# Side-chain swaps in a minibinder against a DUF7742 protein

The target was a DUF7742 domain-containing protein from Paracoccaceae.

Target sequence: MRTITHADVVRVARSVMRVPEPCVRAEISRYLAQAHAADLYRKRFGRIHPFWGNGSLGGAVPHLPAGCMEHSLSSPAYLRAIASVIEAVLDWRDRAE

Starting binder sequence: SIAARLKRRIRRLKAEYPKGSKKEKRDLPILISSFESMLAKYQNASPARKAKLKVILAEMFKGGDDARDLQ

Folding the sequences together gives this model.
Amino acid sequence: MRTITHADVVRVARSVMRVPEPCVRAEISRYLAQAHAADLYRKRFGRIHPFWGNGSLGGAVPHLPAGCMEHSLSSPAYLRAIASVIEAVLDWRDRAE
Amino acid sequence: SIAARLKRRIRRLKAEYPKGSKKEKRDLPILISSFESMLAKYQNASPARKAKLKVILAEMFKGGDDARDLQ
């Protein structure tokens, strides 16, 4: 998987704010797995994955709907979403080595 | 056809698996599953969606060094 940027974390956080809380961690883990697969695909075939992007975490996130809101760090739901993304990324790195 | 090309890539990757390093044996199933997902999405699609998917998937096979195992 490619280096994770601040923009990647923001994009994932925004995408999971509408996901039911019990499903949030699984959804983030799916994006991480898809980004990893897309990175392996790109390294092997020299092409962007048609469904999962270029190997970045943000590229594996499906389209954000037009109703996806601009959020501030004053929003507790947005802060919780960001925290969930960070925890999932740390967990992924520990398992992937 | 698109389906035939996807099946051929899956076959090639599966043939590499027994010869792979420990890391490759971890990674190749992920790549194979990626191609199997693309194939299933194409085969199960309505005719209208198949036409859209054909355009997207054909890009995989048109870019010289991008469309294959750098062959």

All structures and binding outcomes described here were computed, not measured.

## Step 1: M60W

M60, on the binder's third helix, lay against target Y41 and P50. With M60W introduced, the predicted complex was weaker. W60 hydrogen-bonded to target Y41 and reached F45 and R47, but left P50. The rigid indole may have fitted less well despite its added contacts, and the starting sequence remained the working design.

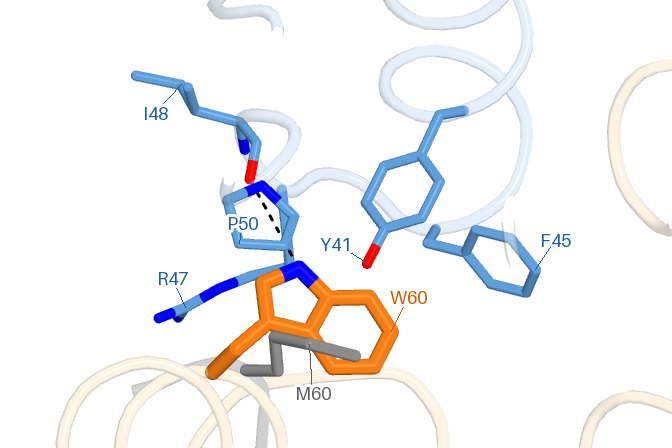
Binder swap M60W near target Y41, F45, R47 and P50, with the old side chain gray, the new one orange and target residues blue. Throughout, dashed lines are the polar contacts of just the one model drawn; the discussion ignores those that don't recur across predictions.

## Step 2: L13I, E16V, R26K

On the binder's first helix, L13 grazed target R44 and F45, and E16 formed a salt bridge with R44. R26 had no stable contact. Predicted binding was judged far worse than the working design's. No reliable pose emerged, possibly because valine could not replace the charge pair.

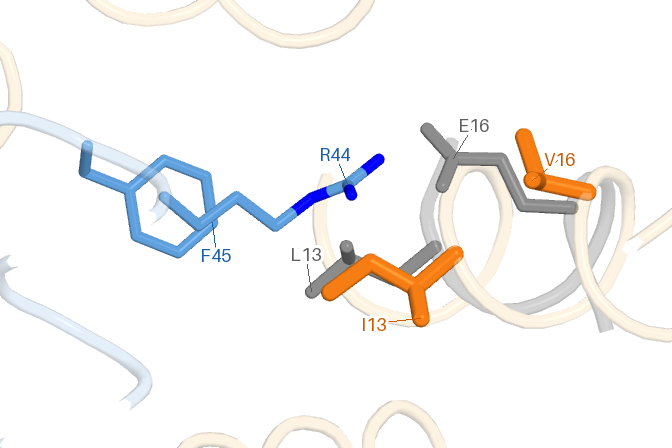
L13I and E16V beside target R44 and F45.

## Step 3: S34K, F35V, E59D

Binder S34 hydrogen-bonded to target H49 and touched W52, F35 rested on target Y41 and F45, and E59 made a backbone hydrogen bond to target R47. The swaps were flagged for a large predicted affinity loss. The variant could not be placed with confidence. Lysine may have crowded the site while valine left the aromatic rings uncovered.

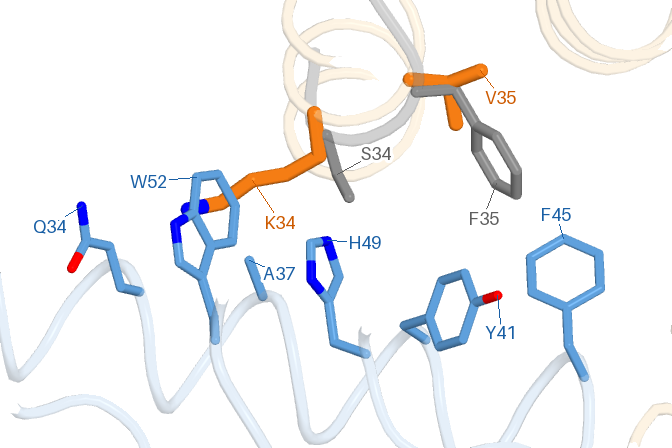
S34K and F35V overlaid on the earlier pose, near target Y41, F45, H49 and W52.

## Step 4: R9Q, E16K, L31A, M38Q

Binder R9 brushed target F45, and E16 paired with target R44. On the second helix, L31 contacted target L40, Y41 and R44, and M38 contacted H49, P50 and F51. Carrying these swaps, the binder was predicted to attach far less firmly. Its position was unresolved. Charge reversal beside R44 and reduced hydrophobic packing were both plausible causes.

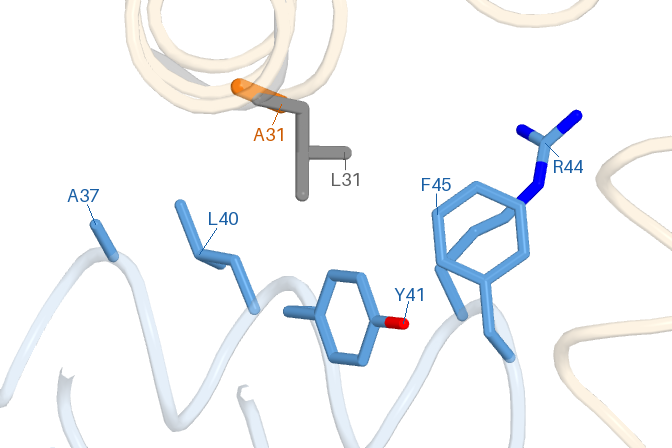
L31A overlaid on the earlier pose, near target L40, Y41 and R44.

## Step 5: S34Y

Binder S34 sat against target H49 and W52. The S34Y variant was predicted to lose much of its affinity. No dependable pose was found, which suggested that this position had too little room for a tyrosine ring.

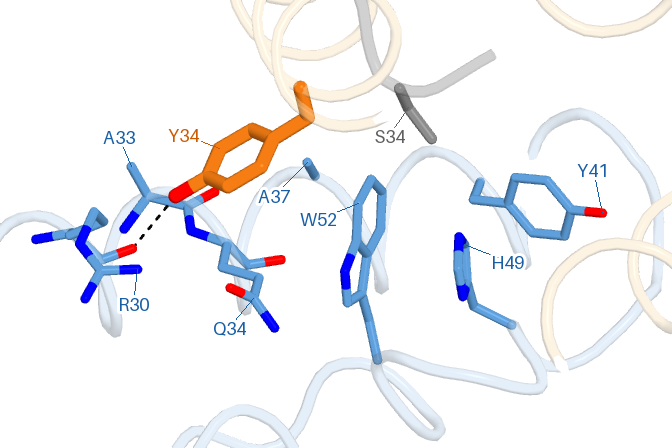
S34Y among target A37, Y41, H49 and W52.

## Step 6: M38L

Binder M38 spanned target loop residues H49, P50 and F51. The M38L variant was expected to bind more strongly, and it became the working design. L38 packed against target F51 and W52, binder M60 reached target H49, and binder D69 gained a backbone-to-backbone hydrogen bond with target R44. Binder S34 lost its bond to H49, and binder K41 left F51. Branched leucine may have settled well against the two aromatic rings.

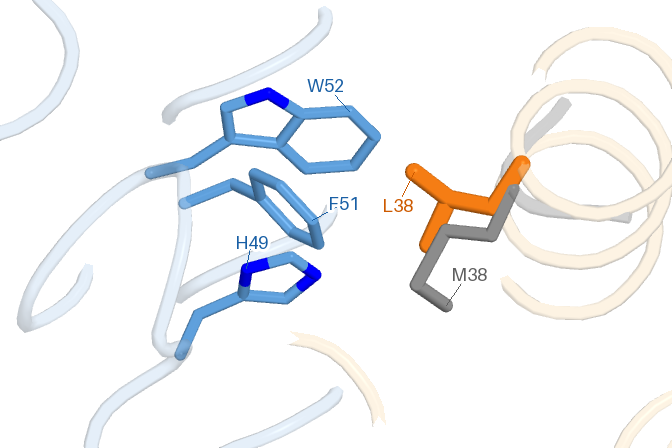
M38L near target H49, F51 and W52, with the old binder overlaid on the new pose.

## Step 7: E24D, L28I, A40S

None of these binder residues, all on the second helix, touched the target consistently. With the swaps introduced, the modelled complex was weaker. D24 and I28 grazed target R44, and binder L13 packed against it, but the M60 contact and D69 bond gained in step 6 disappeared. The contacts did not reveal which swap was responsible.

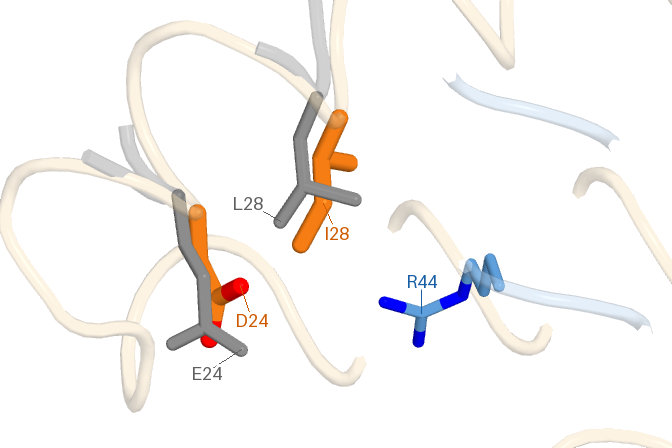
L28I and E24D near target R44.

## Step 8: F35H, M60A, R68K, Q71N

Binder F35 lay on target Y41 and F45, and M60 on Y41, H49 and P50. In the binder's tail, R68 pressed against the like-charged target R44, while Q71 had no lasting contact. Predicted binding was judged worse. H35 kept both aromatic partners, A60 only skimmed target Y41 and R47, and K68 left R44. Binder K62 gained a backbone bond to R47, but L57 lost target F51 and D69 lost its bond. Polar histidine may have suited the aromatic patch less than phenylalanine.

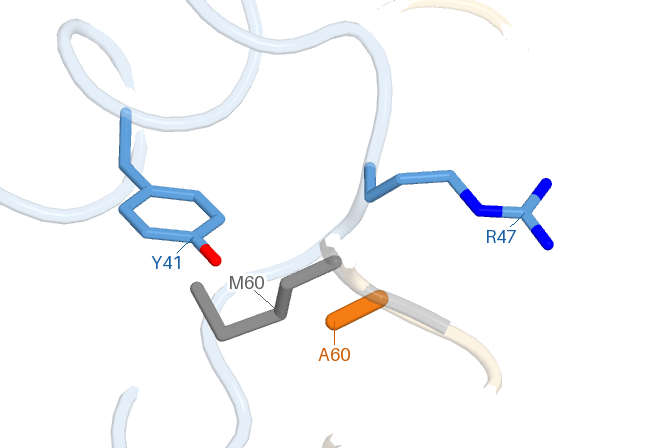
M60A near target Y41 and R47, with the old binder overlaid on the new pose.

## Step 9: L13D, I30R, L57I, R68G

Binder L13 and R68 bordered target R44, I30 covered target H36 and L40, and L57 met target F51. The swaps were flagged for a steep drop in predicted affinity. No credible pose remained. Placing charges at two hydrophobic positions may have disrupted the interface or the binder's fold.

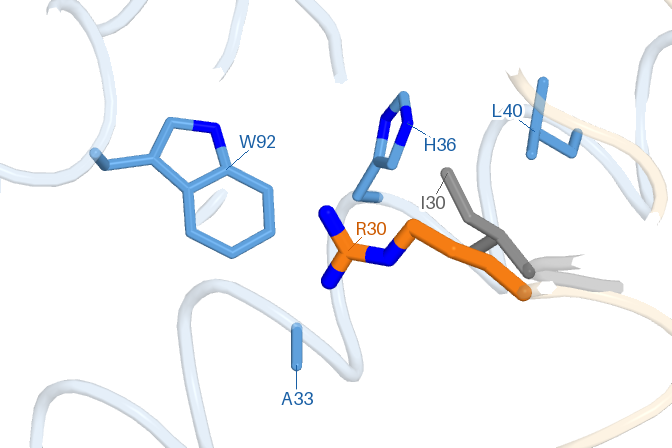
I30R overlaid on the earlier pose, near target A33, H36 and L40.

## Step 10: E24D, L38M, G64F, D66E

Binder L38 touched target F51 and W52, whereas E24 and tail residues G64 and D66 had no regular partners. Carrying these swaps, the binder was predicted to attach more firmly, and this became the working design.

The pose shifted. F64 packed against target Y41 and F45, M38 returned to H49, P50 and F51, and E66 grazed R47. Binder S34 traded target W52 for its H49 bond, S37 took up W52, and G63 made a backbone bond to R47. Binder R9 left target F45, and M60 left H49. The new phenyl ring was a plausible contributor, although it was never tested alone.

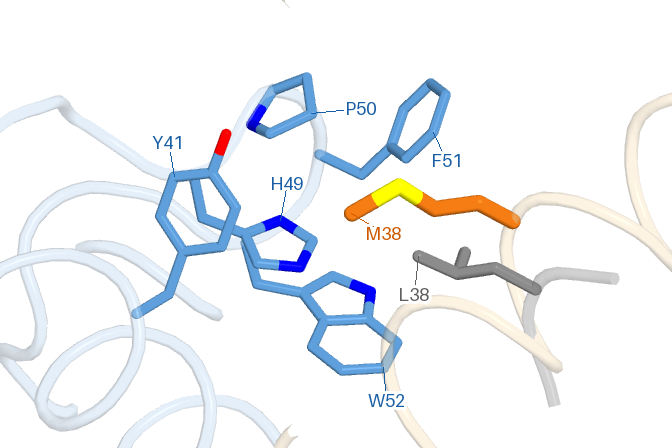
L38M among target H49, P50, F51 and W52.

## Step 11: D65P

Binder D65, in the tail, had no persistent target contact. The D65P variant was predicted to lose affinity. P65 also stayed clear of the target, and binder M60 lost target Y41. Proline may have restricted the backbone next to F64.

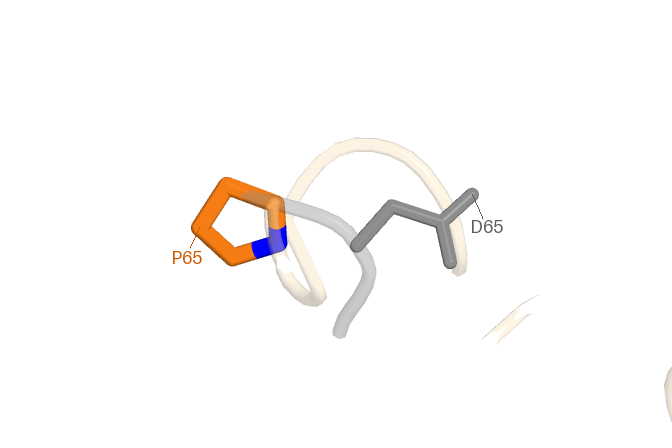
D65P, with no target residue close enough to be drawn.

## Step 12: D27G, M60E, E66D

Binder D27 rested on target L40, M60 on Y41 and P50, and E66 lightly on R47. The variant was expected to bind far more weakly. E60 did form a salt bridge with target R47 and a hydrogen bond to Y41. However, G27 scarcely reached L40, D66 lost contact, binder G63 lost its R47 bond and F64 left Y41. Partly burying a carboxylate, or loosening the second helix with glycine, may have outweighed the new bonds.

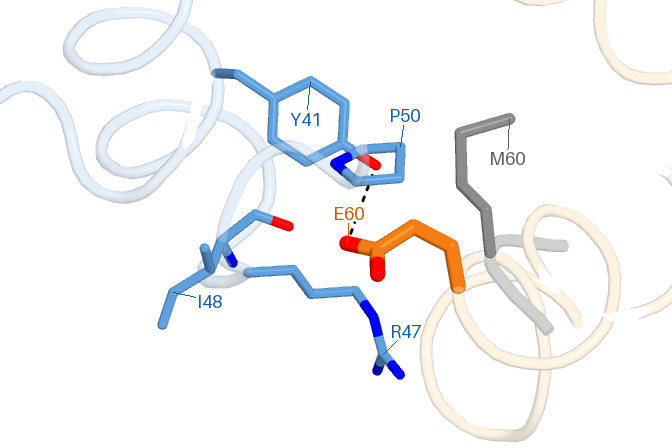
M60E among target Y41, R47 and P50.

## Step 13: I30K, L31I, L53N, F64Y

Binder I30 and L31 together covered target H36, A37, L40, Y41 and R44. Binder L53 met target F51, and F64 met Y41 and F45. With the swaps introduced, the predicted complex was much weaker. Its geometry was uncertain, perhaps because three hydrophobic contacts became more polar at once.

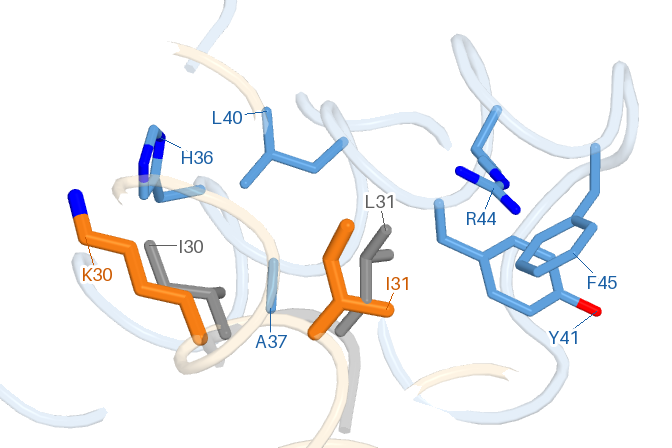
L31I and I30K overlaid on the earlier pose, near target H36, A37, L40 and Y41.

## Step 14: S37I, M60A, R68P

Binder S37 touched target W52, M60 touched Y41 and P50, and R68 no longer had a stable partner. Predicted binding was judged better, and the variant became the working design.

I37 packed on target W52, A60 kept P50, and P68 made no steady contact. Both A60 and binder K62 gained backbone bonds to target R47. Binder S34 exchanged its H49 bond for W52 packing and L57 reached P50, while I56 left F51 and F64 left Y41. Isoleucine probably suited the indole, and alanine may have let the backbone approach R47. Because M60A also appeared in the weaker prediction of step 8, it could not be credited alone.

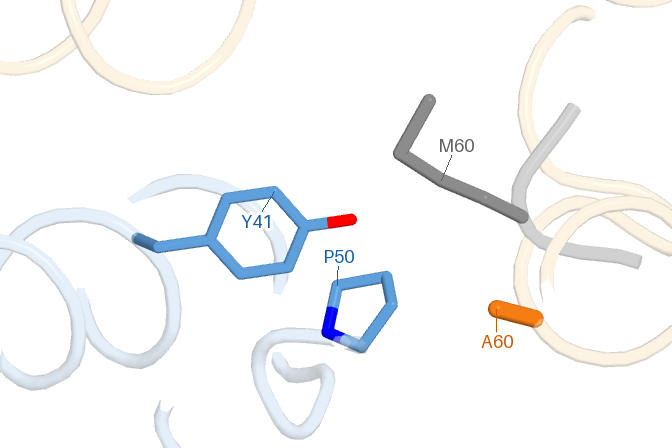
M60A beside target Y41 and P50.

## Step 15: S34A, F35R, A60L

Binder S34 touched target W52, F35 covered Y41 and F45, and A60 contacted P50 and R47. The swaps were flagged for a large predicted affinity loss. No trustworthy pose was obtained. Arginine on the aromatic patch was a likely cause, although the other swaps could have contributed.

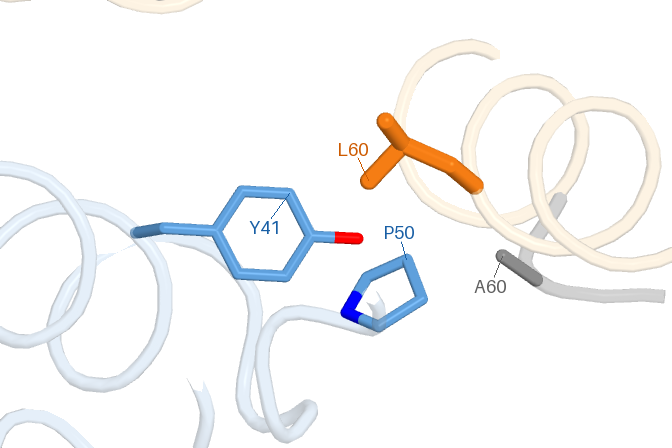
A60L beside target Y41 and P50.

## Step 16: E16N, M38A, F64I

Binder E16 paired with target R44, M38 spanned H49, P50 and F51, and F64 lay on F45 and R47. Carrying these swaps, the binder was predicted to attach far less firmly. N16 lost contact, A38 retained only F51, and I64 packed on target Y41 and F45. Binder D24 took over the R44 salt bridge, but the backbone bonds from binder A60, K62 and G63 to target R47 all vanished. Thinner packing and those missing bonds probably explained the decline.

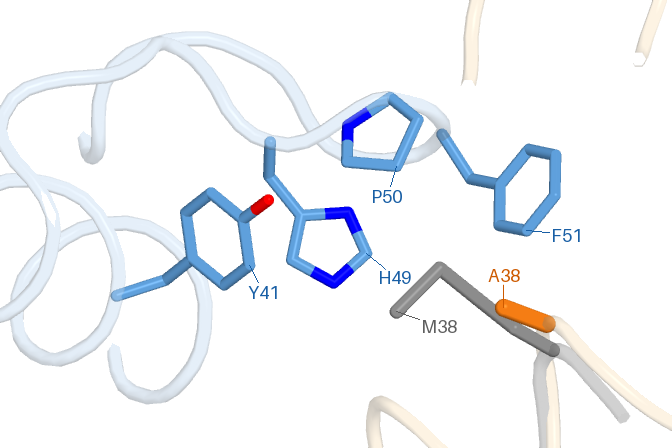
M38A near target H49, P50 and F51.

## The resulting design and what the target favored

The step 14 design was the best overall, with a confidently modelled interface and far stronger predicted binding than the start. It carried E24D, S37I, M60A, G64F, D66E and R68P.

Final binder sequence: SIAARLKRRIRRLKAEYPKGSKKDKRDLPILISSFEIMLAKYQNASPARKAKLKVILAEAFKGFDEAPDLQ

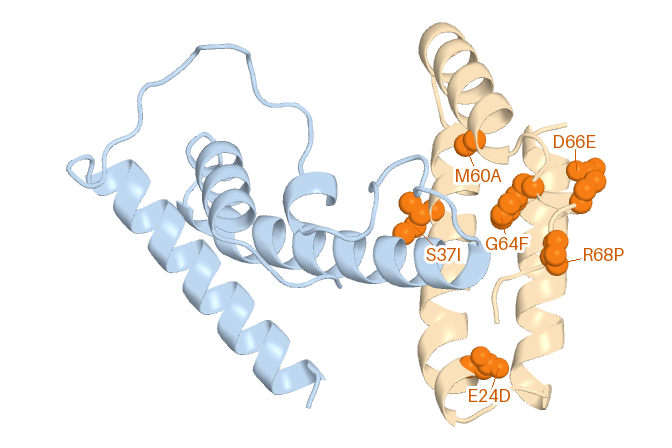
The final complex, with the target pale blue, the binder pale orange and side chains that differ from the start as orange spheres.

The predictions favored hydrophobic coverage of two target surfaces. Binder I30, L31, F35 and F64 covered the helix bearing A37, L40, Y41 and F45. Binder I37, methionine or leucine at 38, L53 and L57 met the loop from H49 to W52. Around these patches, the favored design paired binder E16 and D69 with target R44, and bonded to target R47 through the backbone at binder positions 60, 62 and 63. Serine at binder position 34 and alanine or methionine at 60 were compatible with this arrangement.

Single swaps argued against tyrosine at binder position 34, tryptophan at 60 and proline at 65. Grouped swaps argued, less directly, against removing the acid at 16 and against charged, polar or much smaller side chains at the hydrophobic positions 30, 31, 35, 38 and 53.